# Designing a minibinder against a rotifer dehydrogenase domain

The target is a D-isomer specific 2-hydroxyacid dehydrogenase NAD-binding domain-containing protein from Rotaria sp. Silwood2.

Target sequence: MSDSTIGIVGLGRIGLAIARRLQSMAIKKILYSGTRKKQFDSDEDKQLFSFVPFDQLLEESDFVIISCSLNSQTKNMFDSCAFKKMKKDAILINVSRGEIVDQDALYDALTTGKIAAAGNSNI

Starting binder: HSEEEKQKEEAREKADKAFKLALEKGERVSFDIPVYSKKTGKILAIIKIVLRILDPKKAKIKSEILKTILEVAIEVILEEEEEDEN

All structures and outcomes here are computed, coming from comparisons of predicted complexes rather than from measurements.

1. What happens with V50I in the binder's second strand and E71S in its second helix? Result: no predicted change, so the starting binder remains the working design. Like valine, isoleucine rests against target L110 and shares a backbone hydrogen bond with target A118. Binder position 71 only grazes target R21 either way.

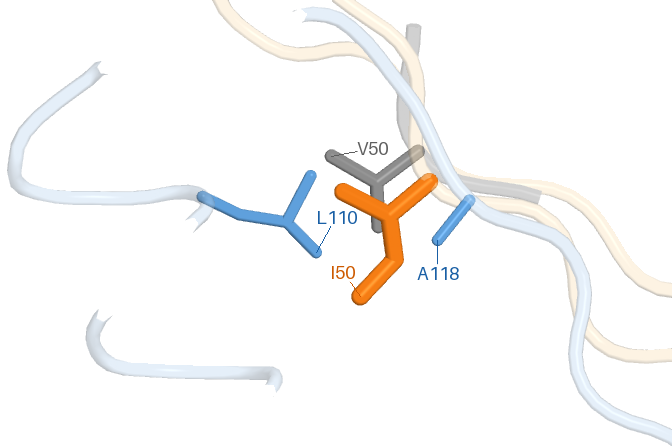
V50I beside target L110 and A118, with the old side chain gray, the new one orange and target residues blue. Dashes in these pictures mark polar contacts in a single prediction; the description keeps to bonds found in a majority of the models.

2. How do L51P in the second strand and L54D in the following loop fare? Result: a predicted loss, and both are dropped. Binder L54 lay against target D89 and A116, whereas aspartate brings a negative charge near D89. Repulsion may contribute, as may proline's poor fit in a strand.

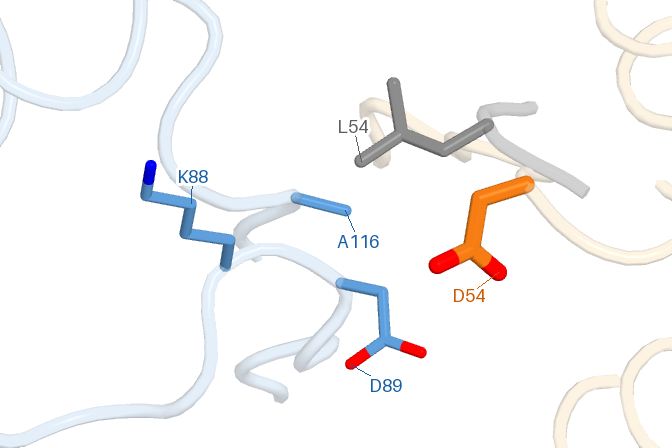
L54D with target K88, D89 and A116.

3. What about K62E, A73L and E80K, all in the second helix? Result: the variant ranks about the same and is not kept. Binder position 62 loses its salt bridge to target D89 and its contact with target I91, while leucine at 73 meets target V95 as alanine did. Binder K80 finds no lasting partner. Either the bridge is dispensable here or another swap compensates.

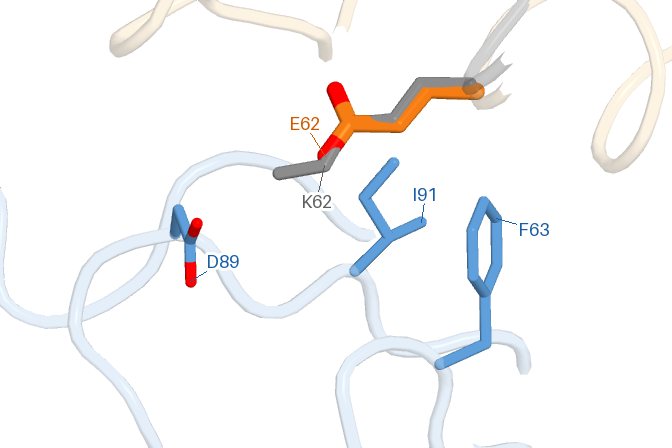
K62E with target F63, D89 and I91.

4. What do L66N, I69V and E83D do in that same helix? Result: the modelled interaction gets weaker, so the swaps are discarded. Polar N66 only brushes target I93, where leucine packed, and the shorter binder D83 loses the salt bridge to target R13. Either could matter. Binder V69 stays in hydrophobic company, exchanging target F63 for I18 and L22.

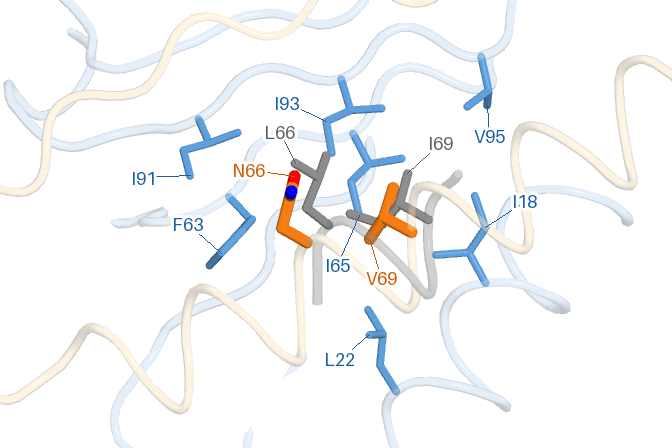
I69V and L66N among target I18, L22, F63, I65, I91, I93 and V95.

5. Where does A45M in the second strand lead, together with I65K and I69Y in the second helix? Result: a large predicted loss, and none is retained. No reliable binding arrangement emerges, so the new contacts are unknown. The binder's two isoleucines sat against hydrophobic target residues, including F63, where a charge and a bulky ring plausibly fit badly. Binder A45 had touched target I123.

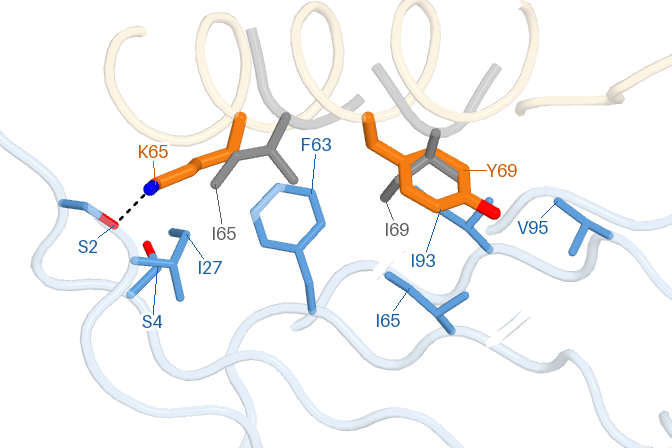
I65K and I69Y near target S2, S4, I27, F63, I65, I93 and V95.

6. And R52W, just past the second strand, with I69V and E80Y in the second helix? Result: a large predicted gain, making this the working design. Binder W52 lies against target K88, replacing a backbone bond to target A116, while Y80 covers target R13 and I14, which glutamate scarcely reached. The binder shifts, and its strand residues 47 to 49 now run along target I93 to V95, with a backbone hydrogen bond from binder K48 to target N94. That pairing may explain the gain. I69V also appeared in variant 4, so it is no guarantee of improvement.

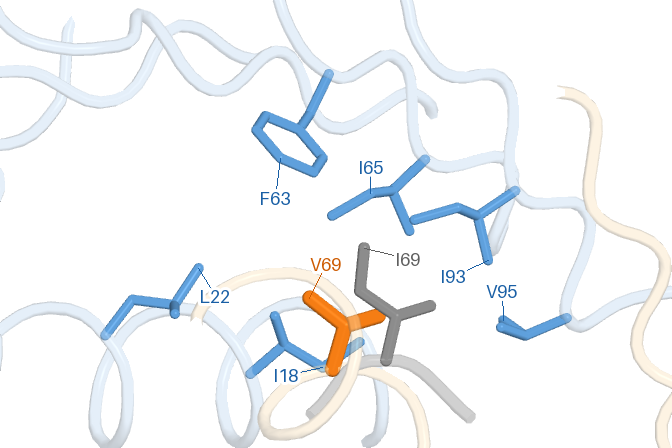
I69V among target I18, L22, F63, I65, I93 and V95.

7. How does the second helix take K62N, E71Q and Y80F? Result: the variant ranks far worse and is set aside. Binder N62 loses the salt bridge to target D89, F80 loses target I14, and position 71 remains out of contact. The binder shifts again, with K48 bonding to target N120 instead of N94. Losing the recent strand pairing is a likely cost, though no single swap can be blamed.

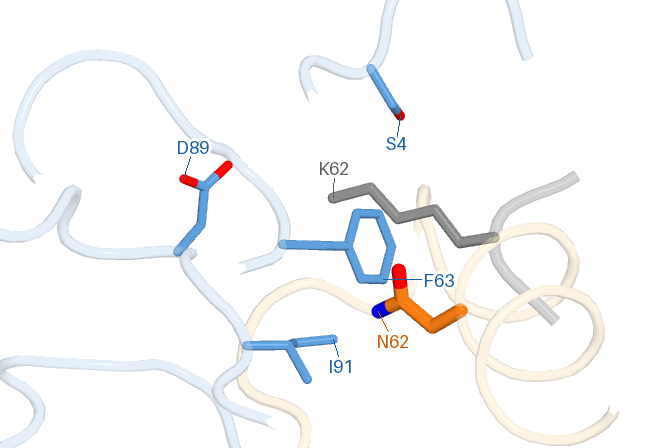
K62N with target S4, F63, D89 and I91.

8. What follows from K48M in the second strand and I61R in the second helix? Result: the pair is predicted to stabilize the complex and joins the working design. Methionine keeps the backbone bond to target N94 and adds packing against N94, V101 and L106, as suits a flexible, nonpolar side chain. Binder I61 had no lasting contact, but arginine forms a salt bridge with target D3 and a hydrogen bond to the backbone of target M25. Both swaps plausibly help.

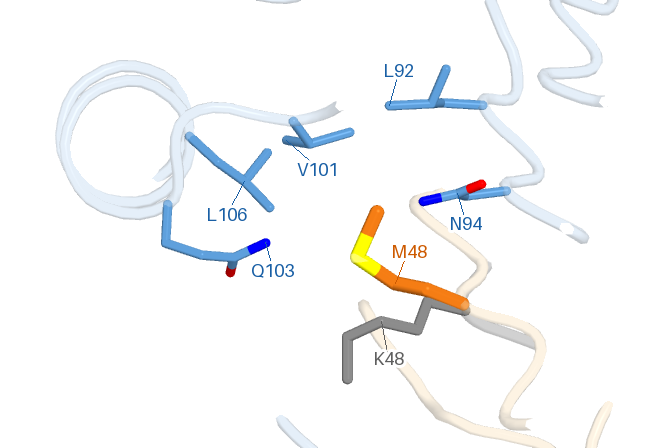
K48M with target L92, N94, V101, Q103 and L106.

9. What is the effect of R61T, K62W and L66Y in the second helix? Result: the modelled interaction gets much weaker, and the working design stands. Both salt bridges, to target D3 and D89, disappear. The binder docks differently, with W62 reaching target I93 and A118 and Y66 reaching target G119. Perhaps the two large rings cannot fit the previous arrangement.

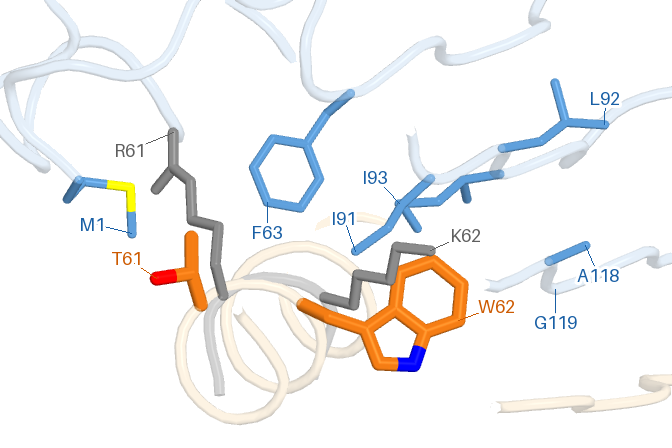
K62W and R61T, the old binder laid onto the new pose, with target M1, F63, I91, L92, I93, A118 and G119.

10. What about reversing an earlier swap with W52R, alongside V76E and Y80I in the second helix? Result: a predicted gain, and all three are carried forward. Binder E76 adds a salt bridge to target R13, and I80 packs against target R13 and I14, where tyrosine by now made only slight contact. These may outweigh an apparent sacrifice: binder W52 had settled among target F83, M86, L106 and L110, whereas arginine merely skims target K88 and D89.

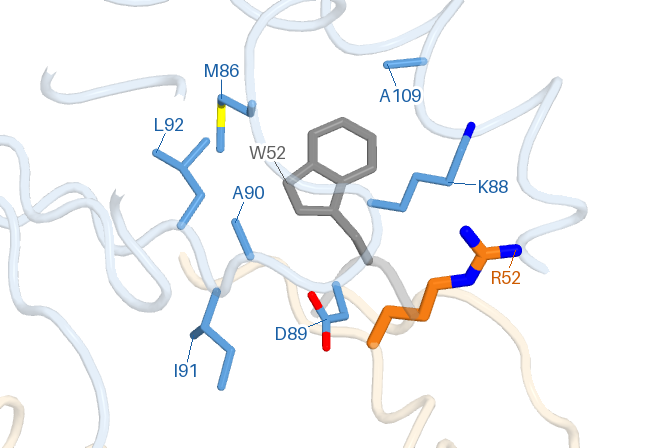
W52R with target M86, K88, D89, A90, I91, L92 and A109.

11. How do A18V in the first helix, M48P in the second strand and I80N in the second helix compare? Result: they rank worse and are left behind. Proline retains a backbone bond to target N94 but loses target L106. Asparagine hydrogen-bonds to target R13 but gives up target I14. Binder position 18 stays clear of the target, so reduced hydrophobic packing at 48 and 80 is a reasonable explanation.

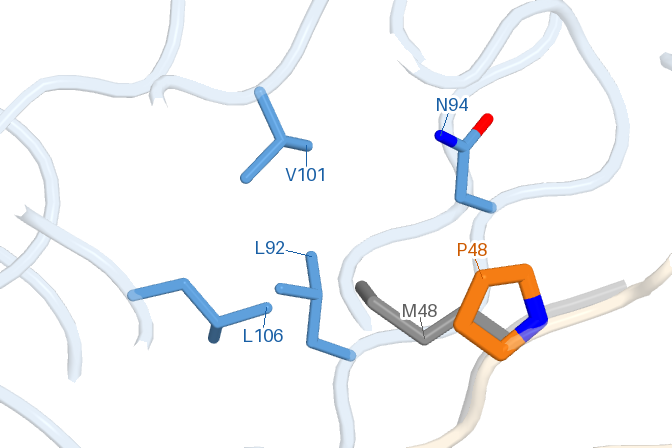
M48P with target L92, N94, V101 and L106.

12. What comes of K17I in the first helix with I47V and L51E in the second strand? Result: the swaps are predicted to destabilize the complex and are not adopted. Binder positions 47 and 51 still meet target V95 and I91, respectively, and 17 remains out of contact. Binder V69 loses target L22. These small differences explain little, although a charge against nonpolar I91 could be costly.

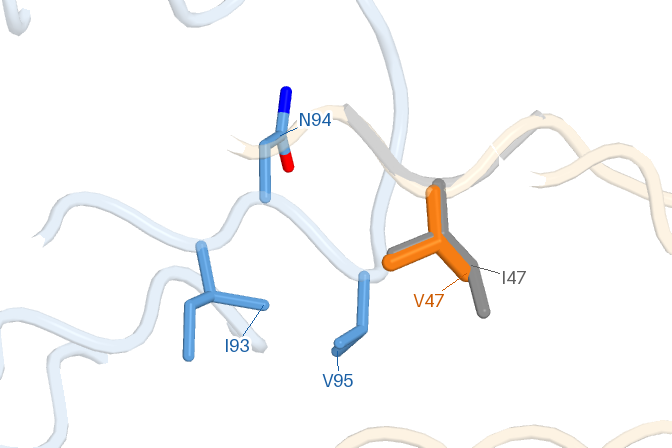
I47V beside target I93, N94 and V95.

13. Do I46V in the second strand and E79Q in the second helix matter? Result: the ranking holds about level, and the working design stays. Both binder positions are peripheral before and after, with 46 just brushing target N94 and S96, and 79 target R13.

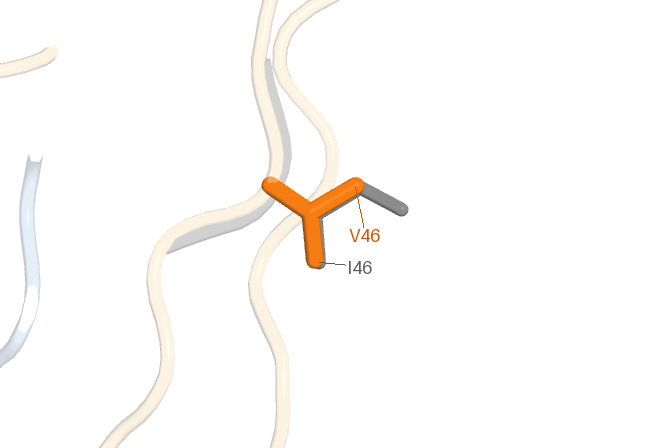
I46V, with no target residue close enough to be drawn.

14. What about L21D in the first helix, L54V in the loop after the second strand and I65F in the second helix? Result: a predicted loss, so none is kept. Binder F65 extends beyond target F63 to S4, I6, L22, M25 and I27, but binder R61 loses its salt bridge to target D3. The ring may displace its neighbor, so more contact need not help. Binder V54 keeps target D89 and adds K88, while position 21 makes no contact.

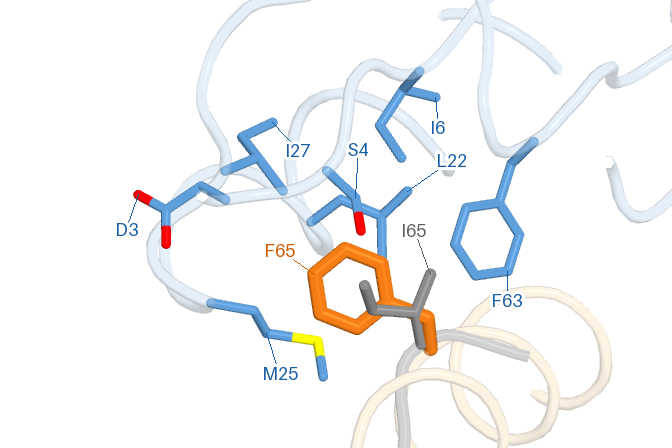
I65F among target D3, S4, I6, L22, M25, I27 and F63.

15. How does the binder respond to I47Y in the second strand and I77V in the second helix? Result: the modelled interaction is essentially unchanged, and the swaps are passed over. Tyrosine leans on target V95 as isoleucine did, suggesting room for a ring. Binder position 77 loses only faint contacts with target I14 and V95.

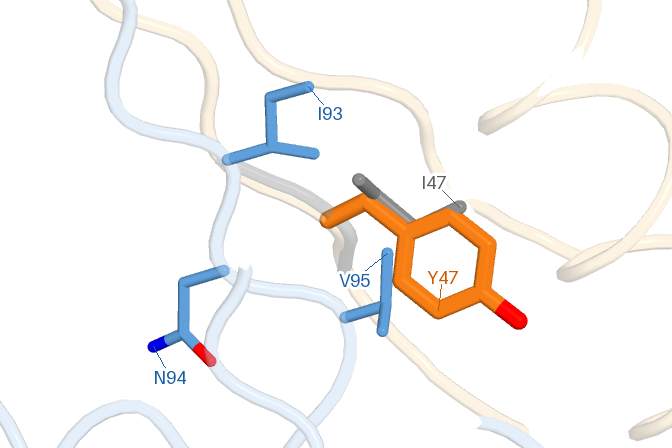
I47Y beside target I93, N94 and V95.

16. What happens with V29I in the first strand and K62R and L70E in the second helix? Result: neither a predicted gain nor a loss, so the working design remains. Arginine keeps the salt bridge to target D89 and adds another to target D62, without evident benefit. Binder positions 29 and 70 give up marginal contacts with target I115 and I93, respectively.

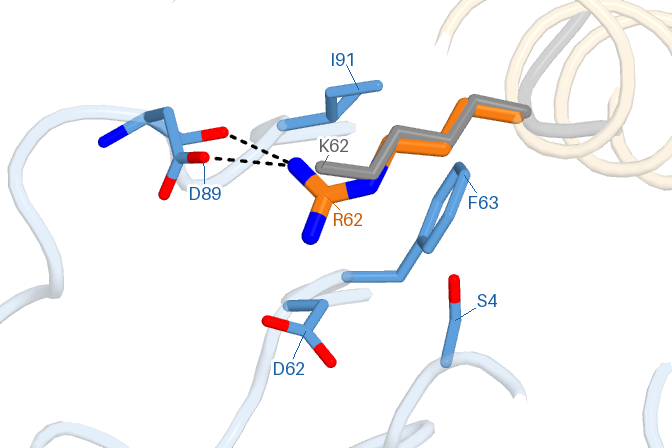
K62R with target S4, D62, F63, D89 and I91.

17. And K17F in the first helix with E76Q in the second? Result: the variant ranks much as before and is not taken forward. Glutamine turns the salt bridge to target R13 into a hydrogen bond, while binder E79 picks up a bridge to R13, possibly compensating. Binder position 17 again makes no contact.

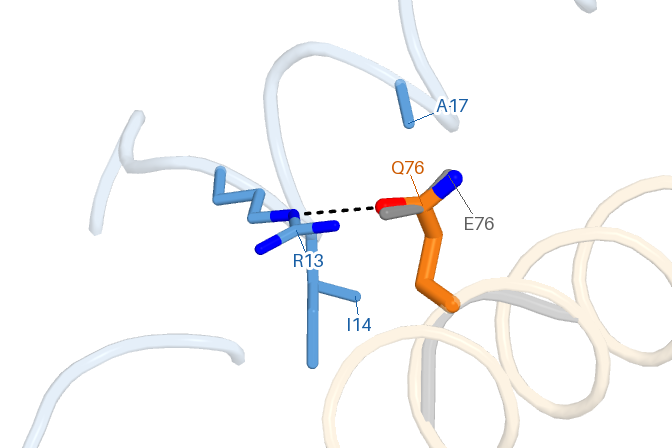
E76Q with target R13, I14 and A17.

The best design is variant 10, which ranks far better than the start and has a confidently predicted interface. It carries K48M, I61R, I69V, V76E and E80I.

Final binder: HSEEEKQKEEAREKADKAFKLALEKGERVSFDIPVYSKKTGKILAIIMIVLRILDPKKAKRKSEILKTVLEVAIEEILEIEEEDEN

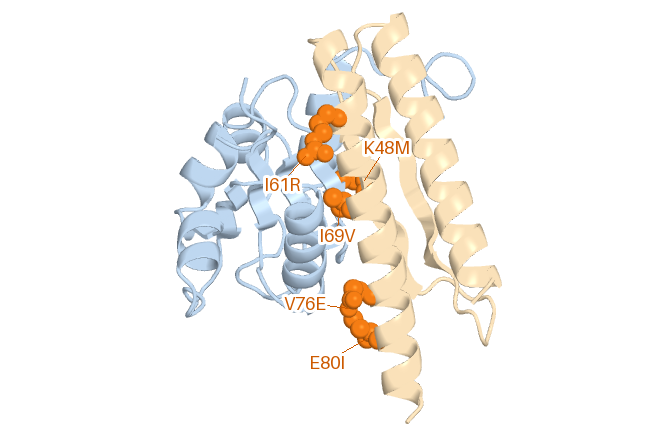
The final complex, target pale blue and binder pale orange, with side chains that differ from the start as orange spheres.

What does this target want from a binder? The predictions favor a strand paired with target L92 and N94 through the backbone of binder V50 and M48. Its side chains are hydrophobic: M48 reaches target L106, while I47, I49 and L51 cover target V95, I93 and I91. Beside it, they favor a helix with modest nonpolar side chains at binder 65, 66, 69, 72 and 73, facing target I18, L22, F63, I93 and V95, plus I80 against target I14.

Complementary charges line the edges, with binder R61 facing target D3, lysine or arginine at 62 facing target D89, E75 facing target R21, and E76 and E83 facing target R13. Not every salt bridge appears essential.

Most lessons come from combined swaps, so the cautions are tentative. The predictions disfavor proline in the second strand, an acid at binder 51 or 54, lysine at 65, asparagine at 66, and large rings at 62, 65, 66 or 69.